Target, a PASTA domain-containing protein from Streptomyces: MSDAEKNEPLPRMSKDKAESWAAHWAGSMARTAEAKLVAGDEKATFTDCLGKGGESADDGRFTLRYSVKAVLPKDRQADGIRAIKDELQKQGFEIQGYRSDPAVKPVNLVDARHPKDRQAVTAEDLDDTSILLVVRTPCLLPPDAEQQEF

Starting nanobody, numbered sequentially along its chain: EVQLQASGGGLVQAGGSLRLSCAASGRTFDVYTMAWFRQAPGKEREFVTAIDWDGDSTSYTDSVKGRFTISRDNAKNTVYLEMNSLKPEDTAVYYCATVFQFPFDPELLKSRKFYWGQGTQVTVSS

A model of the two together, with the target as the first chain:
């Protein structure tokens, strides 16, 4: 891997803005599935990210994993997750995995990644009354951080 | 599928004002960057302005700065373009467009695939 590839400028976004975006995106997926977000169930985890060659950095770069439940009755979960899959494809996501199979749990799952922006999302059955929505950001740098070179 | 309809164009004297609207349907509007482009006869379609998903960041081409204002109302699935101090060189078909971009970066918008609406004609007479 070349020095230029290791040191490509990271996209910039504050942790607060990243969480706002992820929450907003989860809401959009819930509306597409005709599911209702469970208020107060939101979970946000920030993790340090590595360079493309696996390098550690101390410049404040992070990824965000955001998850939330949404109410969707069992008999509507297949259609809801298919609707999310179809909308993600229209939005330019690559579908990494999709299942609607009663013999396997979770019965319904979509896992997708945007090839250019590298945002990733998952939607899957959680139980007979709900689905789980997960949004993950790419590696982001806070706006005022100086990007560490490798 | 995104369906976008621009409206509000018309004939106006130089120095006048117009407000364009772009209504979105058939999808979730509020995750997209929204943009206006315009195309004059015999010219290529050109970028005019863009606004990020929450309205927090905007970008304008130099020739319209200070005269045009983009805004959005996510509750109504609508983006607006207020055009003031219009000049004959603003005459064009104006198109609204959506693009998915995370995070918003106006310098990289040109390289993205836009989803286009139907245009509305703006004619500015001298």
């Amino acid at each position: 891997m070349s020095d230029a590839e290791k040191n490509e400028p990271l996209p910039r976004m504050s942790k607060d803005k990243a969480e706002s975006w992820a929450a907003h995106w989860a809401g959009s997926m819930a509306r597409t599935a005709e599911a209702k977000l469970v208020a107060g169930d939101e979970k946000a985890t920030f993790t340090d990210c590595l360079g493309k060659g696996g390098e550690s950095a101390d410049d404040g770069r992070f990824t965000l994993r955001y998850s939330v439940k949404a109410v969707l009755p069992k008999d509507r979960q297949a259609d809801g997750i298919r609707a999310i899959k179809d909308e993600l494809q229209k939005q330019g996501f690559e579908i990494q995995g999709y299942r609607s199979d009663p013999a396997v749990k979770p019965v319904n799952l979509v896992d997708a990644r945007h090839p250019k922006d590298r945002q990733a999302v998952t939607a899957e059955d959680l139980d007979d009354t709900s689905i789980l929505l997960v949004v993950r950001t790419p590696c982001l740098l806070p706006p005022d951080a100086e990007q560490q070179e490798f | 599928e995104v369906q976008l309809q621009a409206s509000g164009g018309g004939l106006v004297q130089a120095g006048g004002s117009l407000r364009l609207s772009c209504a979105a349907s058939g999808r979730t509007f509020d995750v997209y960057t929204m943009a206006w482009f315009r195309q004059a006869p015999g010219k290529e379609r050109e970028f005019v302005t863009a606004i990020d998903w929450d309205g927090d960041s905007t970008s304008y081409t130099d020739s319209v700065k200070g005269r045009f204002t983009i805004s959005r109302d996510n509750a109504k699935n609508t983006v607006y373009l207020e055009m003031n101090s219009l000049k004959p060189e603003d005459t064009a078909v104006y198109y609204c467009a959506t693009v998915f971009q995370f995070p918003f970066d106006p310098e990289l918008l040109k390289s993205r695939k836009f989803y286009w609406g139907q245009g509305t004609q703006v004619t500015v007479s001298s």

All structures and binding outcomes here were predicted by computer, not measured.

## Mutant 1

The edit was F to E at position 102, in CDR3. The ring had packed against target M13, W21, D117, T137, P138 and L140, and its backbone hydrogen-bonded to D117. The mutant ranked far worse than the starting design, the first reference. No reliable pose emerged; a carboxylate probably suited neither this largely hydrophobic pocket nor the acidic D117.

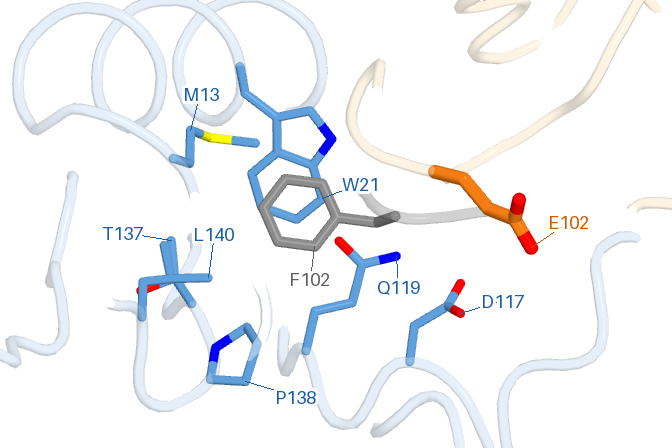
F102E beside target M13, W21 and D117, with the old side chain gray, the new one orange and target residues blue. These views use one predicted model apiece and draw its polar contacts as dashes; the text counts only contacts that most of the models share.

## Mutant 2

The same pocket residue was edited from F to M at position 102. This was predicted to be very damaging, and the binder could not be placed confidently. Hydrophobicity alone seemed insufficient: flexible methionine lacks the flat face a ring can offer target W21.

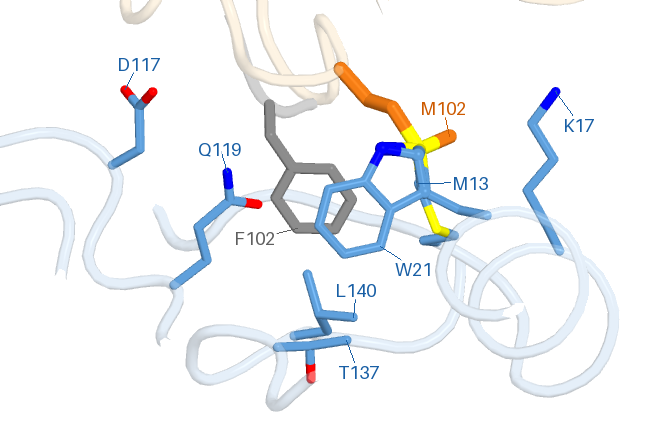
F102M with target M13, W21 and L140.

## Mutant 3

Two CDR3 edits came together: F to Y at position 100 and S to R at position 111. F100 had packed against target W21, W25, F93 and H114, while the S111 backbone hydrogen-bonded to K116. The pair ranked far worse, with no dependable pose. The added hydroxyl may have fitted poorly, or arginine may have repelled K116.

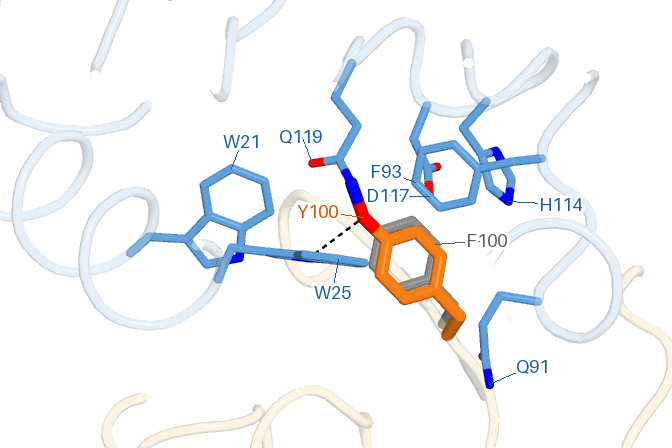
F100Y with target W21, W25, F93 and H114.

## Mutant 4

The edit was R to Q at position 112, where the CDR3 arginine had formed a salt bridge with target D117 while lying against the like-charged K116. The mutant ranked worse, and its pose was uncertain. Losing the salt bridge probably outweighed any relief from repulsion.

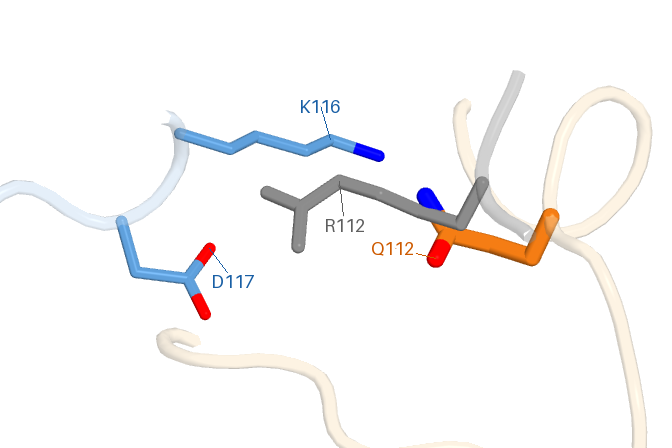
R112Q with target K116 and D117.

## Mutant 5

In CDR1, the edit was V to L at position 31, which had rested on target W25. It was predicted to be tolerated, ranking about level, and was not kept. Leucine retained W25 and also reached target S28, suggesting spare room along this helix but little reward for that contact.

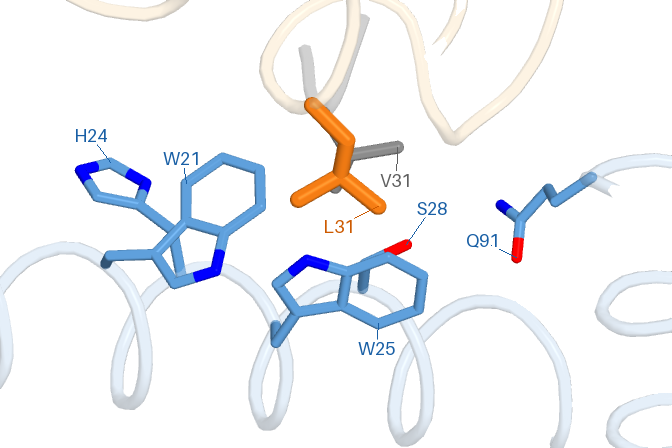
V31L with target W25 and S28.

## Mutant 6

The edits were Y to N at position 32, in CDR1, and F to Q at position 100. Y32 had leaned on target Q91, and F100 on the aromatic cluster around W25. Together they were predicted to be advantageous, and this became the reference.

N32 hydrogen-bonded to Q91, while Q100 kept only W25. Binder T28 also gained a hydrogen bond to Q91, and binder R27 reached target S28 and R31. Smaller polar side chains may have let CDR1 settle against the helices, though neither edit was tested alone.

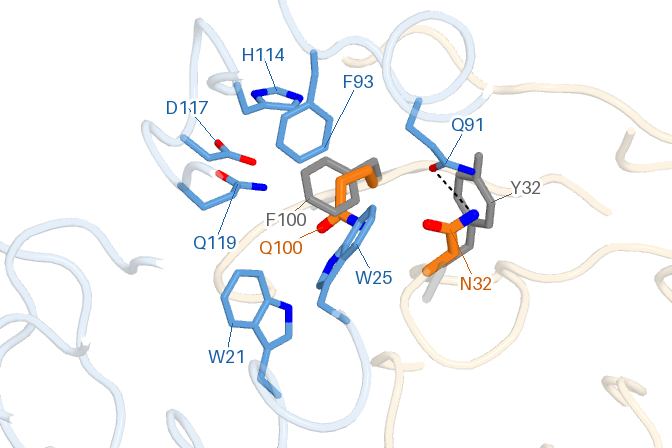
Y32N and F100Q with target W25, Q91 and F93.

## Mutant 7

This mutant combined Q to F at position 100, which touched target W25, with F to P at position 102, in the M13 and W21 pocket. It ranked far worse and gave no credible pose. Since the starting design had accommodated F100, proline was the likelier cause, removing the ring and constraining a backbone that had bonded to target D117.

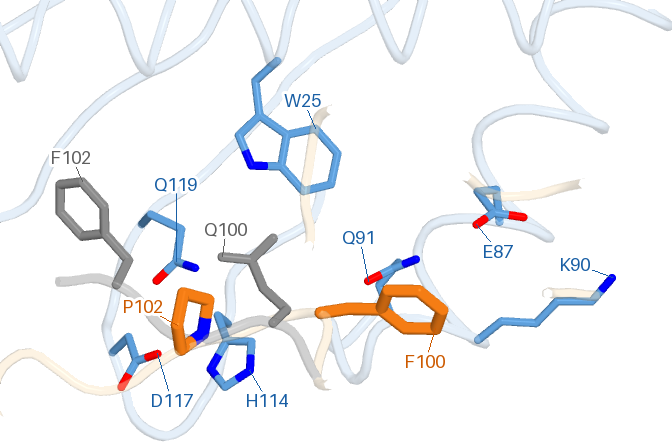
Q100F and F102P laid onto the earlier pose, with target W25, Q91 and D117.

## Mutant 8

The edits were D to Q at position 56, in CDR2, and P to F at position 103, in CDR3. D56 had formed a salt bridge with target K17, and P103 had touched P11. The prediction was severely damaging, with the binding mode unresolved. The lost charge or a bulkier, less rigid CDR3 could have been responsible.

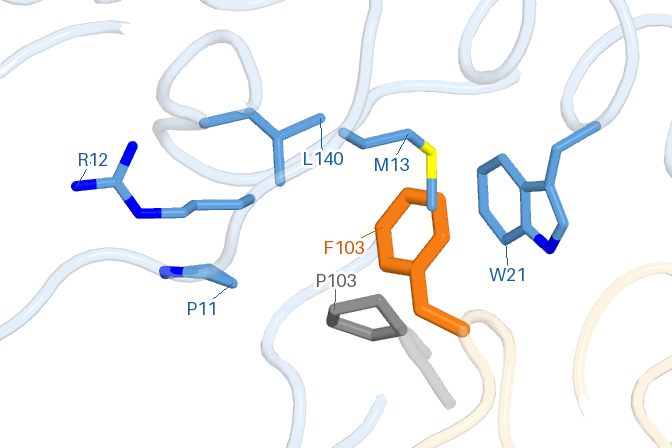
P103F laid onto the earlier pose, with target P11, R12 and M13.

## Mutant 9

The edit was R to D at position 112, the salt-bridge partner of target D117. The mutant ranked far worse and lacked a trustworthy pose. Aspartate could in principle pair with target K116, but the result suggested that complementing D117 mattered more.

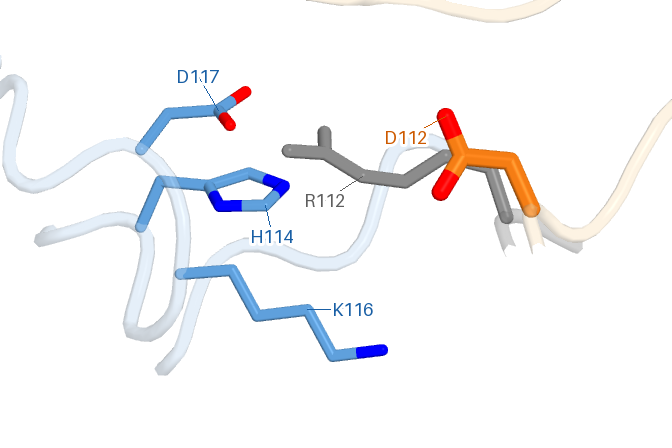
R112D with target H114, K116 and D117.

## Mutant 10

The edits were D to S at position 52, a CDR2 salt-bridge partner of target K17, and F to L at position 102, in the pocket. They were predicted to be strongly damaging, leaving no convincing pose. Serine gave up a charge pair and leucine probably underfilled the pocket, but their shares could not be separated.

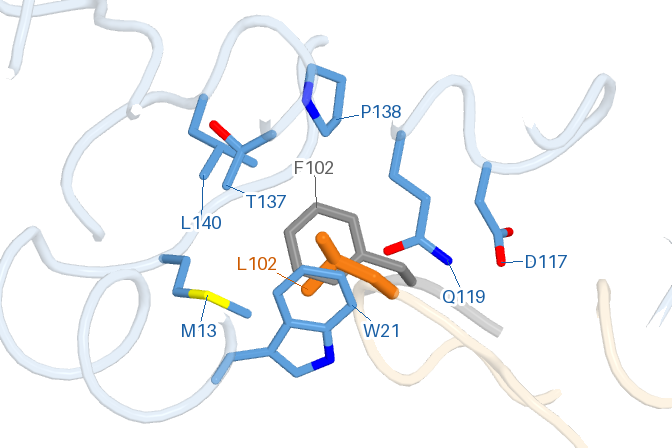
F102L with target M13, W21 and L140.

## Mutant 11

Here F to L at position 102 was joined by P to Y at position 103, neighbors that had covered the pocket and target P11. This mutant ranked far worse, with no firm placement. Losing both the phenyl ring and proline's rigidity plausibly disturbed the CDR3 tip.

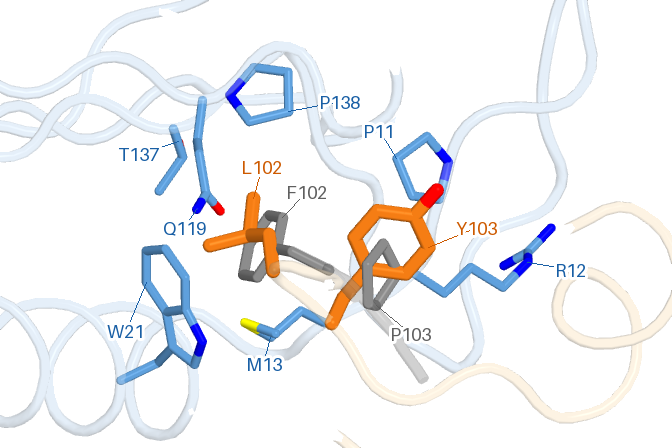
F102L and P103Y with target P11, M13 and W21.

## Mutant 12

The edits were R to Q at position 27, in CDR1, and R to K at position 112. R27 had made backbone hydrogen bonds to target S28 and R31 and lain against R31 and T32; R112 had paired with D117. The mutant ranked far worse, its pose undetermined. Lysine kept the charge but perhaps lacked arginine's reach and bonding geometry, though Q27 may also have contributed.

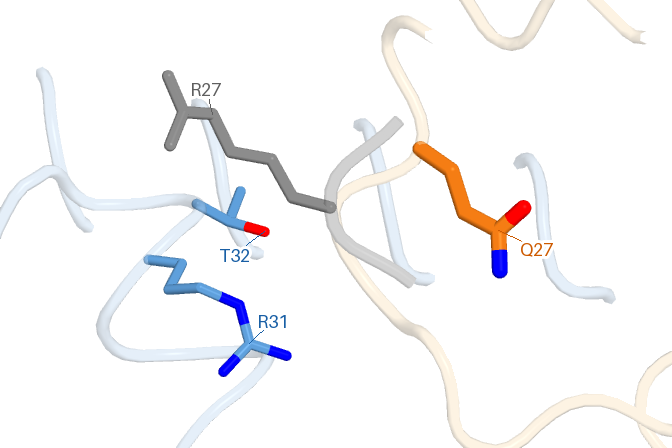
R27Q laid onto the earlier pose, with target R31 and T32.

## Mutant 13

CDR1 received T to S at position 28 and D to G at position 30. T28 had hydrogen-bonded to target E87 and Q91, and D30 had formed a salt bridge with R31. The pair was predicted to be damaging.

Binder S28 only grazed target S28, to which the G30 backbone now bonded. Binder F29 met target W25, M29 and T32, while R27 lost contacts and N32 lost its Q91 bond. Removing the salt bridge and adding flexible glycine may have let the loop slide.

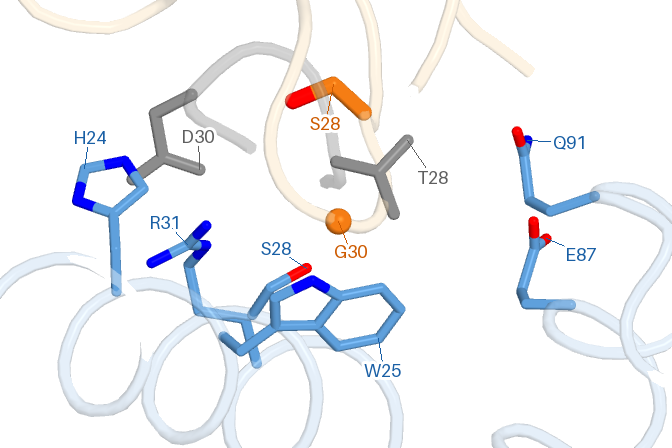
T28S and D30G with target R31, E87 and Q91.

## Mutant 14

The edits were N to L at position 32, which hydrogen-bonded to target Q91, and F to L at position 102, in the pocket. The mutant ranked far worse, and no pose was well supported. L32 could not keep that side-chain bond, but L102 had now appeared in three heavy losses, making it the stronger suspect.

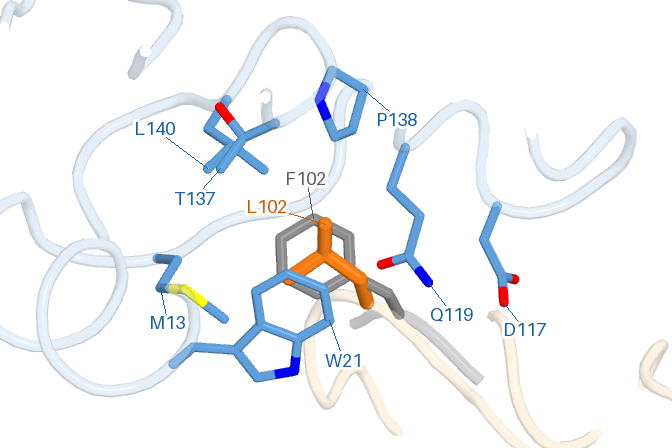
F102L with target W21, T137 and P138.

## Mutant 15

This mutant paired V to F at position 31, which lay against target H24 and W25, with D to P at position 56, a partner of K17. The combination was predicted to be highly damaging, and its placement was unreliable. The ring may have crowded the helix, or proline may have distorted CDR2 while removing a charge.

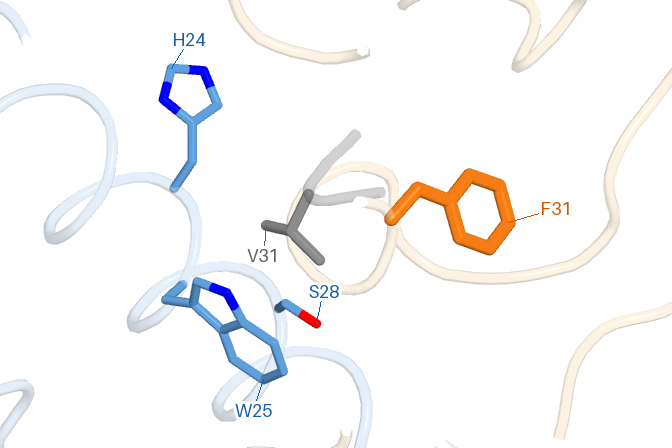
V31F laid onto the earlier pose, with target H24, W25 and S28.

## Mutant 16

The single edit was R to I at position 27, which had lain along target S28, R31 and T32. The mutant ranked better and became the reference.

I27 packed on target Q91, and the backbone of binder G26 and T28 hydrogen-bonded to K90, E87 and Q91. T28 gave up its side-chain bond to Q91, and V31 left H24. A branched hydrophobic residue apparently helped CDR1 shift toward this second helix, and may have relieved repulsion from target R31.

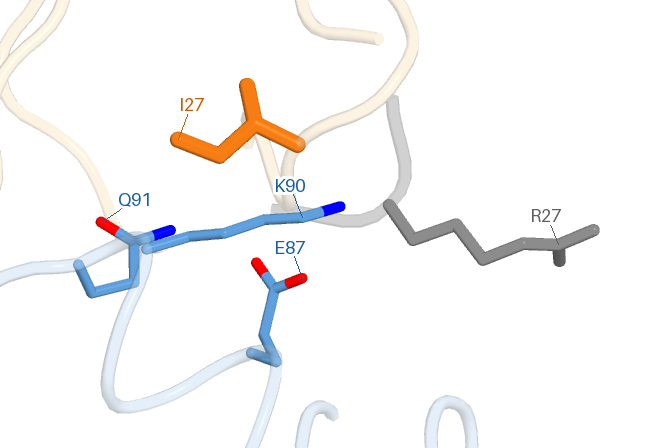
R27I, with the old binder laid onto the new pose, beside target E87, K90 and Q91.

## Mutant 17

The edits were T to S at position 28, which bonded to target E87 and Q91, and V to I at position 31, which rested on W25. They were predicted to be advantageous, and both entered the reference. Serine preserved threonine's contacts, while isoleucine touched Q91 as well as W25. Bridging the two helices was a plausible source of the gain, although the edits were not separated.

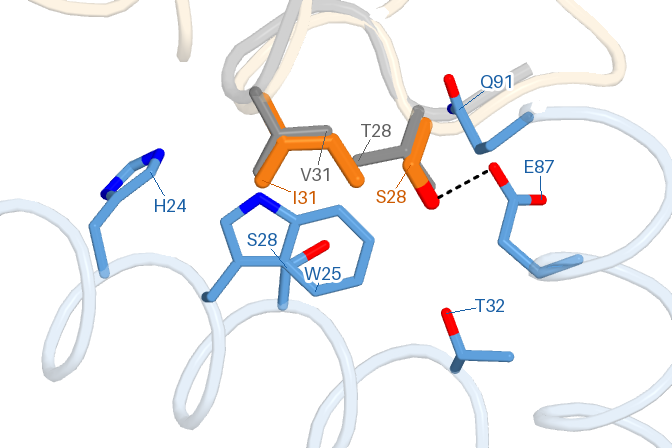
T28S and V31I with target W25, E87 and Q91.

## Mutant 18

The edits were S to H at position 28, bonded to target E87 and Q91, and W to N at position 53, whose CDR2 ring covered K17, S20, W21 and H24. The mutant ranked far worse.

H28 bonded to target S28 and T32 instead, and binder G26 and I27 lost their hold on K90 and Q91. N53 kept only a hydrogen bond to K17. New contacts from binder D30 and I31 to target H24 apparently could not offset the displaced CDR1 and missing ring.

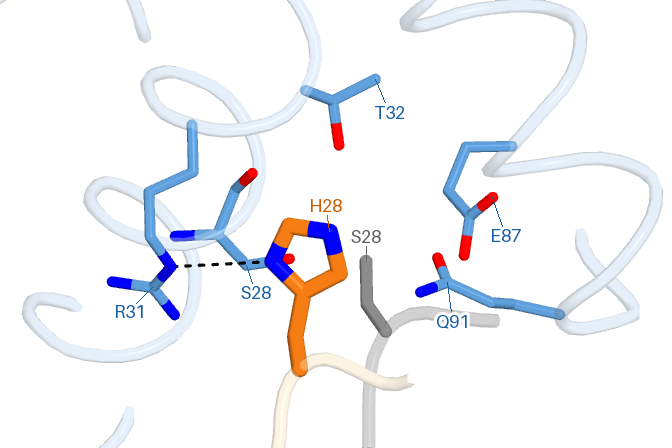
S28H with target S28, T32, E87 and Q91.

## The overall best design

Mutant 17 ranked far better than the start and had a confidently predicted interface. It carried I27, S28, I31, N32 and Q100.

Final sequence: EVQLQASGGGLVQAGGSLRLSCAASGISFDINTMAWFRQAPGKEREFVTAIDWDGDSTSYTDSVKGRFTISRDNAKNTVYLEMNSLKPEDTAVYYCATVQQFPFDPELLKSRKFYWGQGTQVTVSS

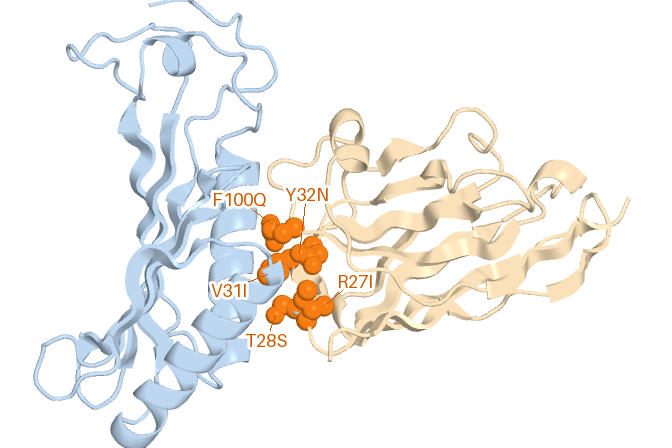
The final complex, with the target pale blue, the binder pale orange and side chains that differ from the start as orange spheres.

## What this target wants

In CDR3, the predictions favored phenylalanine at 102 in the target's M13, W21 and L140 pocket, and arginine at 112 facing D117. Every mutant replacing either ranked worse. Position 100 did not need a ring when glutamine there accompanied N32.

In CDR1, they favored branched hydrophobic residues at 27 and 31 against target K90, Q91 and W25, a small hydroxyl at 28 for E87, and an amide at 32 for Q91.

On weaker evidence from paired edits, they favored keeping binder D30 opposite target R31, W53 on the helix bearing W21, the CDR2 aspartates near K17, and P103 beside P11. Changes to avoid included bulky rings at 28, 31 or 103, glycine at 30, and new prolines in the contact loops.